The target is the SUKH-4 immunity protein of a toxin-antitoxin system from Actinoplanes.

Target sequence: MITKTRRLPSVDARDLEGWAGVGNVLRLTPATVARWRVPEQARTLLVDVGLPRLDTRFIPDPQHGDEPALPTMYVIGREQITPNHVHEAGCTECGYFGLREGSGEVVYRWLRHDGDLLVNSSLQHFLYFLHKQGAASVRYEGVNEEKMMRLYERVVARLEARDPLALGDESSFWKARFSRLWG

Starting binder: MSREEELKRLFNDLVDLYDYVYEEYKEAKESDPERARELHKIANKIFIAIMKVYDEYLFVVKMGRR

Predicted complex (target, then binder):
Amino acid sequence: MITKTRRLPSVDARDLEGWAGVGNVLRLTPATVARWRVPEQARTLLVDVGLPRLDTRFIPDPQHGDEPALPTMYVIGREQITPNHVHEAGCTECGYFGLREGSGEVVYRWLRHDGDLLVNSSLQHFLYFLHKQGAASVRYEGVNEEKMMRLYERVVARLEARDPLALGDESSFWKARFSRLWG
Amino acid sequence: MSREEELKRLFNDLVDLYDYVYEEYKEAKESDPERARELHKIANKIFIAIMKVYDEYLFVVKMGRR
């Protein structure tokens, strides 16, 4: 049985480089991900598309080993969730993004907290929405707040349409990330 | 106090509150599963509030740098 799903527009490395900057999209090697226990599509995306840096909100920091670096989770990056490290001091209290072993769902884990937040149903969804956030943030945040907010509204509408599980309750990662929209 | 400084203080106060609730949760896990469940719900809400305050902090910092 195949449930018909809305197709996401594809995102490639050039799309990400357009706002993140050349050299700010980290591609993994096939050897690095070959034995990760996640769907083949996720492994392919890590190699062919990569992981963009979006200021402190997403810092590519993929693990190198074959086993999940955190329980049930292959780490792909982090968020520096602390005002005290806005000046890019190293932070062991970051939030971690990863792929759930097996399912390949993108999850967020703050090491102080017992429990993961579902970010997106797949890496493909995550890269699409990170791309949309990044393009809007880098261009308009701190420059044109009204246009930035309108673009964020469209991203949230797209999340509801394309990955509704990511917005399933009030404890959603994306709802916290777009805090001004939720009020 | 600037808005940036207010948000830093709020962030730190929320983290302190989170740590208090989480320690109570860990104790309750061993002996009082109903209380543990309620404390975990509260900890989840504080965690989400921390994320929201940090997102607002980043927004304010970017506005202050233009």

All structures and binding outcomes here are computed predictions, not experimental measurements.

Problem: Would you be able to tell me whether Y25F with K52Q damages the interface? In the binder's first helix, Y25 hydrogen-bonds to target D114; in its second, K52 rests against target A176 and S179.

Solution: Yes, binding likely suffers. Q52 keeps both neighbors but has no charge, and F25, lacking a hydroxyl, only grazes D114. Either loss could be responsible, and we keep the starting design.

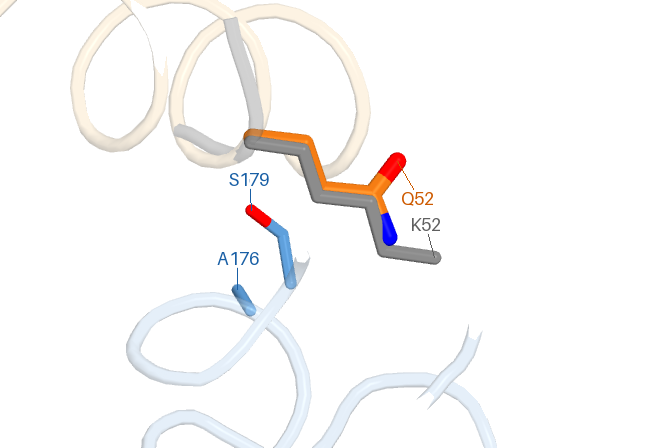
K52Q beside target A176 and S179, with the old side chain gray, the new one orange and target residues blue. Here and below, any dashes link polar atoms that lie close in one sampled model; the description keeps to bonds found in a majority of the models.

Problem: Weaker or stronger: the binder with F11H and M51L? First-helix F11 lies against target I81, T82 and P83, while second-helix M51 reaches target I81, Y108, L117, F173 and A176.

Solution: Stronger, by prediction. H11 adds a hydrogen bond to the I81 backbone. L51 touches only I81, Y108 and A176, but leucine is less flexible than methionine and may cost less to hold in place. Whichever matters more, both substitutions carry forward.

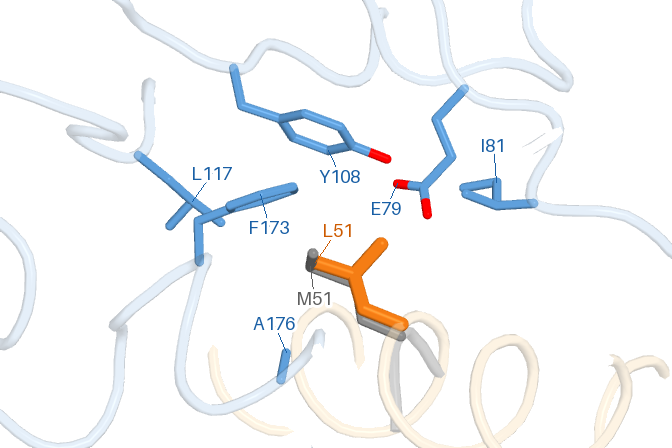
M51L among target I81, Y108, L117, F173 and A176.

Problem: Does combining F47Y, K52E and R66S help or hurt? Second-helix F47 nestles among target Y108, W110, H113 and L117, K52 meets A176 and S179, and the binder's terminal R66 hydrogen-bonds to the target's G142 backbone.

Solution: It is predicted to hurt badly. Y47 loses Y108, the charge-reversed E52 only brushes A176, and S66 finds no lasting partner. The damage may be cumulative, and the mutant is dropped.

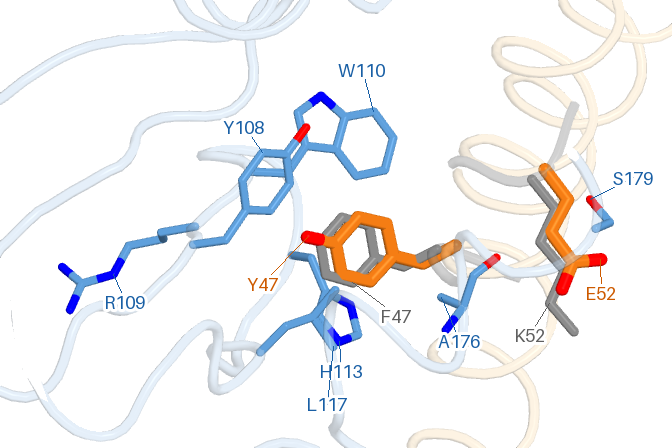
F47Y and K52E with target Y108, W110, H113, L117, A176 and S179.

Problem: Do S31T and D55S damage the interface? First-helix S31 has no regular partner, while the binder's second-helix D55 forms a salt bridge with target R57 and touches R177.

Solution: No, binding likely holds. T31 stays unengaged, and S55 hydrogen-bonds to the R177 backbone, perhaps offsetting the lost salt bridge. With no clear gain, neither is kept.

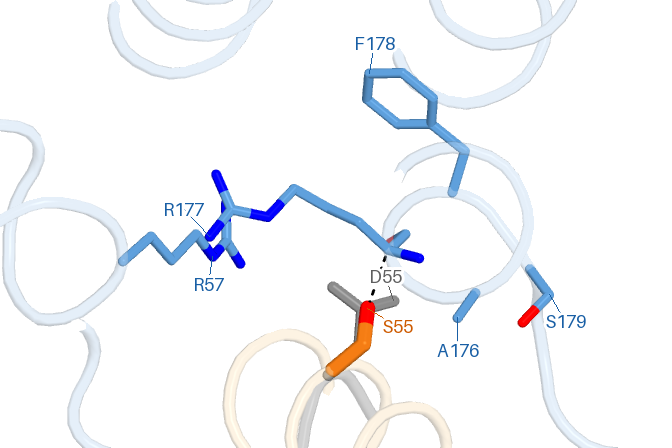
D55S near target R57 and R177.

Problem: Weaker or stronger: the binder with Y22F and F47Y? First-helix Y22 leans on target D114, and F47 sits among Y108, W110, H113 and L117.

Solution: Weaker, in the model. F22 still meets D114, but Y47 again loses Y108, and binder K62 loses its salt bridge to target E141. A hydroxyl may fit poorly in the largely hydrophobic site around position 47, though Y22F could contribute. Both are discarded.

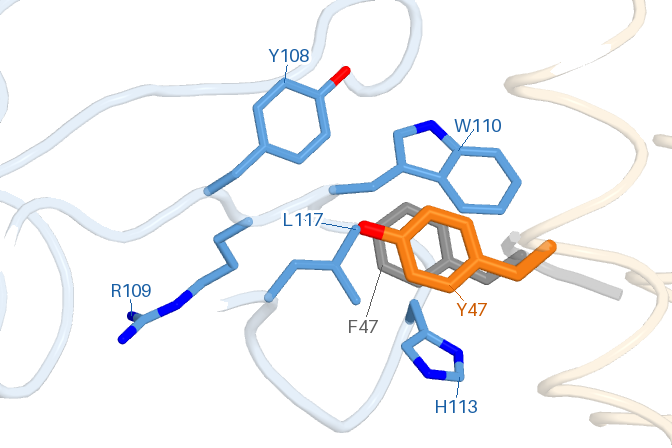
F47Y beside target Y108, W110, H113 and L117.

Problem: Do the second-helix substitutions H40Q and Y57R help or hurt? H40 touches target H113 and hydrogen-bonds to the D114 backbone; Y57 lies against target P83.

Solution: They likely hurt. The binder's new R57 keeps P83 and bonds to the I81 backbone, but Q40 scarcely reaches D114, and binder Y25 and K29 lose their hold on it too. Loosening around that aspartate may outweigh the new bond, so the best design so far stands.

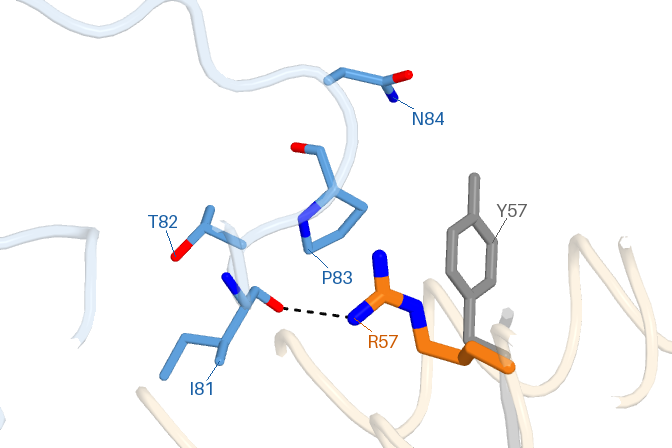
Y57R near target I81 and P83.

Problem: Can you tell whether Y18H with D55S damages the interface? First-helix Y18 contacts target W110, R112 and H113, hydrogen-bonding to the last two; binder D55 pairs with target R57.

Solution: No, it likely benefits binding, and both carry forward. H18 keeps W110 and the H113 bond but gives up R112. S55 hydrogen-bonds to target R57 and the R177 backbone, while binder R3 and L7 gain target W182. The earlier D55S mutant was neutral, which hints at Y18H or the pairing, although H18's own contacts don't explain a gain.

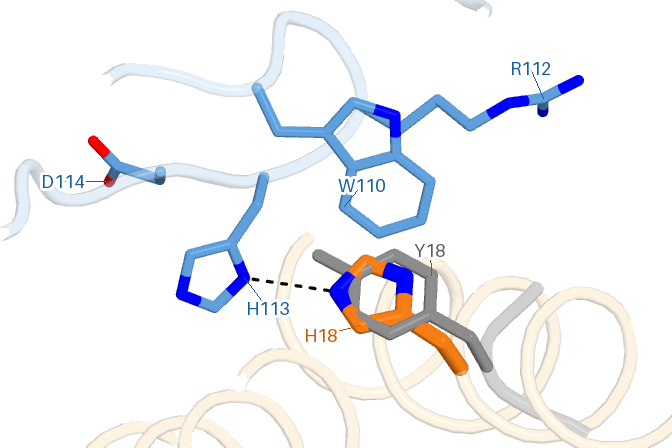
Y18H beside target W110, R112 and H113.

Problem: Weaker or stronger: the binder with L51F and K52Y? L51 touches target I81 and Y108, and K52 runs along A176, S179 and L181.

Solution: Much weaker, by prediction, so neither stays. F51 gains L117, F173 and A176 but loses I81, and Y52 loses S179. Binder Y54 and S55 lose hydrogen bonds to target T56 and R177, suggesting that the two bulky rings shift the helix.

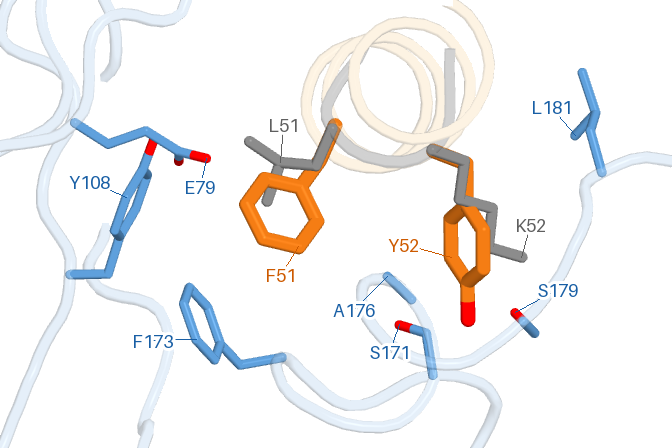
L51F and K52Y with target Y108, F173, A176, S179 and L181.

Problem: Does combining Y22S, Y54H and F59Y help or hurt? Y22 contacts target H113 and D114. In the second helix, Y54 touches target I81 and hydrogen-bonds to T56 and the Q80 backbone, while F59 meets E145, M149 and R180.

Solution: It helps, in the model, and this mutant becomes the best design so far. S22 only skims R112, and H54 keeps I81 and the Q80 bond. Y59 lies against M148 and hydrogen-bonds to R180, a plausible source of the gain, though it is not tested alone.

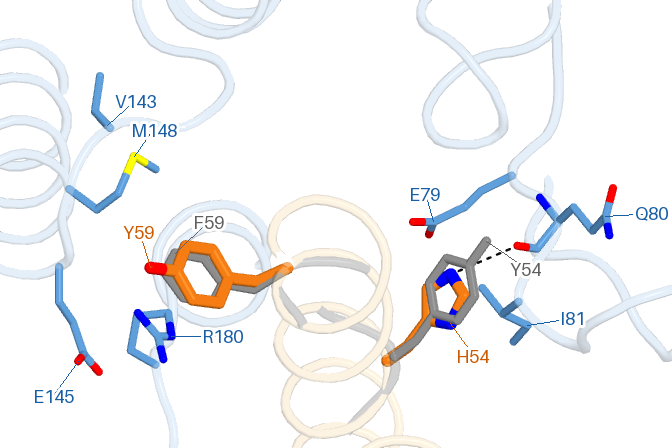
Y54H and F59Y with target Q80, I81, E145, M148 and R180.

Problem: Would H18K with Y57I damage the interface? H18 touches target W110 and hydrogen-bonds to H113, and Y57 rests on P83.

Solution: Yes, binding likely suffers. K18 trades the H113 bond for one to the R112 backbone, and I57 loses contact with the target. Flat rings may suit both sites better, and we keep them.

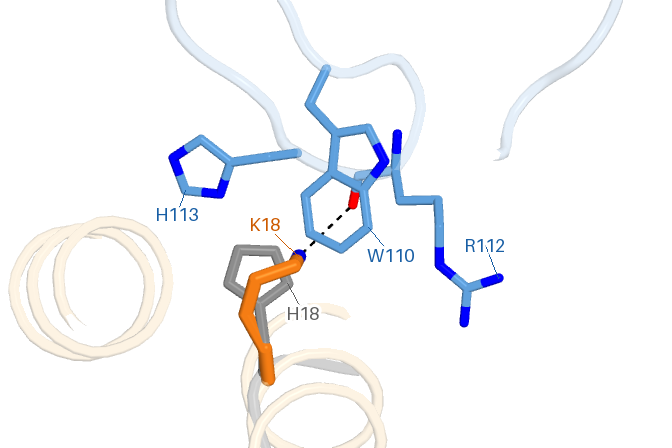
H18K near target W110, R112 and H113.

Problem: Weaker or stronger: the binder with H54Y and L58R? H54 meets target I81 and the Q80 backbone; second-helix L58 leans on target R57.

Solution: Neither, by prediction. Y54 restores the T56 hydrogen bond and R58 forms a salt bridge with target D55, while binder K29 loses its bridge to D114. New polar contacts may only repay the cost of displacing water. Neither substitution is adopted.

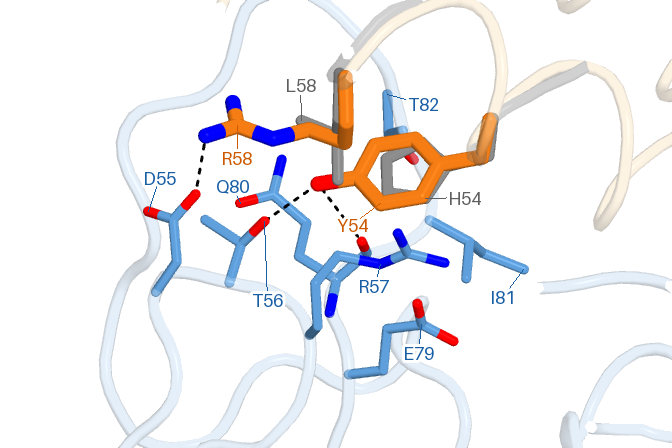
H54Y and L58R with target D55, T56, R57, Q80 and I81.

Problem: Do L51A and M63L help or hurt? L51 touches target Y108, and M63, late in the second helix, touches target G142.

Solution: They are expected to hurt, and are set aside. L63 keeps G142, but A51 loses Y108 and makes only glancing contacts. Alanine probably leaves this hydrophobic site underfilled.

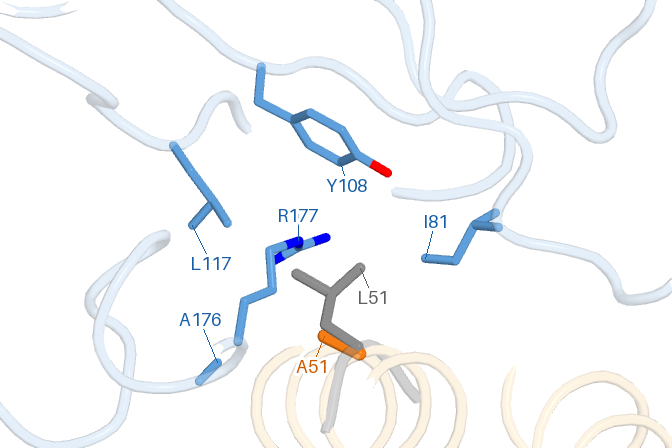
L51A among target I81, Y108, A176 and R177.

Problem: Could you tell me whether N44T with E56G damages the interface? Second-helix N44 hydrogen-bonds to target H113; E56 forms a salt bridge with target R180 and bonds to the L181 backbone.

Solution: No, binding likely holds. T44 preserves the H113 bond, while G56 loses every contact. The contacts don't explain this tolerance, though E56's may simply contribute little. The best design so far is unchanged.

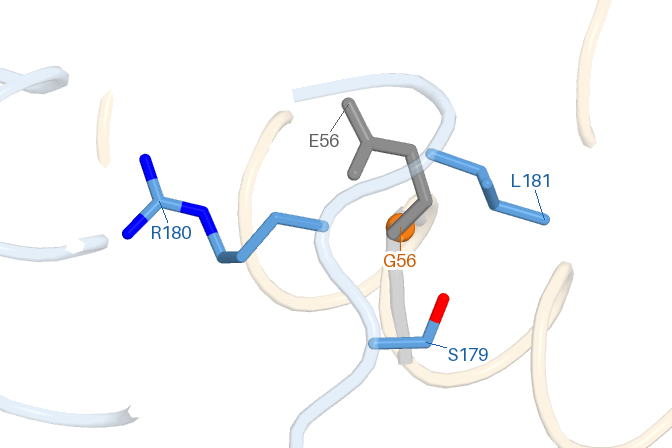
E56G beside target R180 and L181.

Problem: Weaker or stronger: the binder with F47Q, K52F and H54N? F47 contacts target Y108, W110, H113 and L117, K52 meets A176 and S179, and H54 bonds to the Q80 backbone.

Solution: Weaker, according to the prediction. Q47 hydrogen-bonds to H113 but abandons the other three, F52 exchanges A176 for L181, and N54 loses the Q80 bond. Lost hydrophobic burial at 47 is one likely cause, and none is kept.

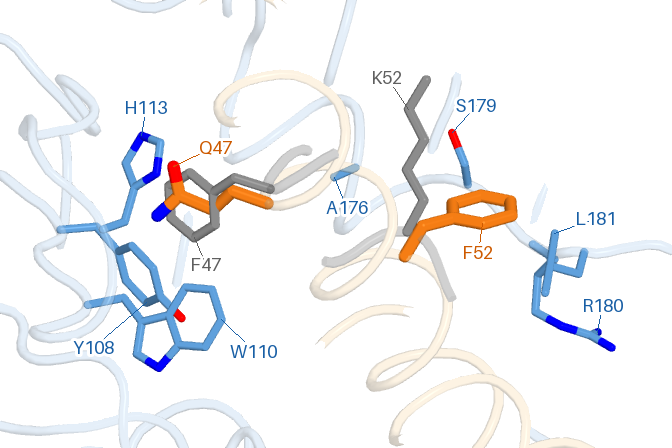
F47Q and K52F with target Y108, W110, H113, A176, S179 and L181.

Problem: Does combining H18Y, L51T and E56V help or hurt? H18 engages target W110 and H113, L51 touches Y108, and E56 holds R180 and L181.

Solution: It likely hurts a great deal, and the mutant is dropped. Y18 regains R112, T51 swaps Y108 for R177, and V56 touches only W182. Binder S55 loses its bonds to the target backbone. Threonine and valine both favor helices poorly, and threonine brings polarity to a hydrophobic site, but the blame cannot be divided.

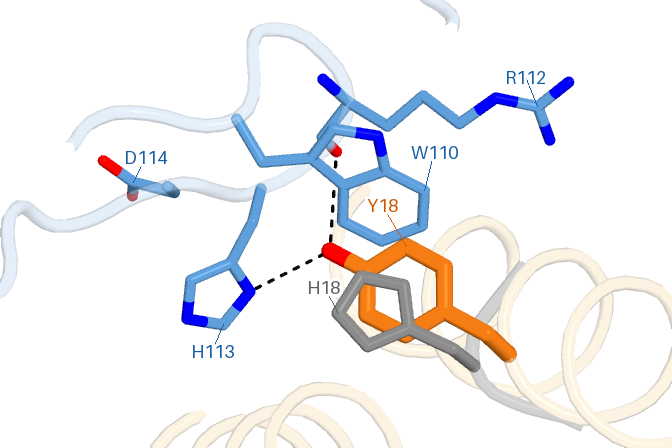
H18Y beside target W110, R112 and H113.

The best design overall carries F11H, Y18H, Y22S, M51L, Y54H, D55S and F59Y. It is predicted to bind far better than the starting design, with a confidently modelled interface.

Final binder: MSREEELKRLHNDLVDLHDYVSEEYKEAKESDPERARELHKIANKIFIAILKVHSEYLYVVKMGRR

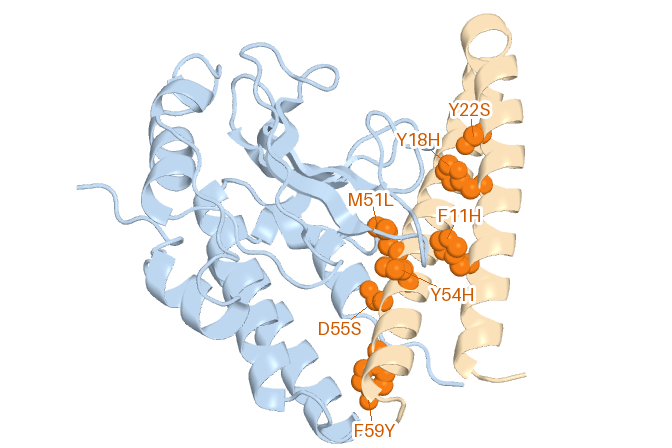
The final complex, with the target pale blue, the binder pale orange and side chains that differ from the start as orange spheres.

So what does this target want? Substitutions came in groups, so each preference is an inference. The predictions favor a hydrophobic center: phenylalanine at binder position 47 against target Y108, W110, H113 and L117, and a medium-sized leucine at 51 against Y108. Mutants with more polar side chains at either position, or with alanine or phenylalanine at 51, all fare worse.

Around that center, they favor hydrogen bonders: binder H18 for target H113, Y25 and H40 for D114, histidine or tyrosine at 54 for the Q80 backbone, a small serine at 55 for R57 and the R177 backbone, and Y59 for R180. Binder K52 and Y57 are best left alone, since every mutant replacing either is predicted to be weaker. Positions 31, 44 and 58 look more forgiving, as does 56 with glycine. Above all, the predictions argue against crowding or hollowing out the center, or loosening the binder's hold on target D114.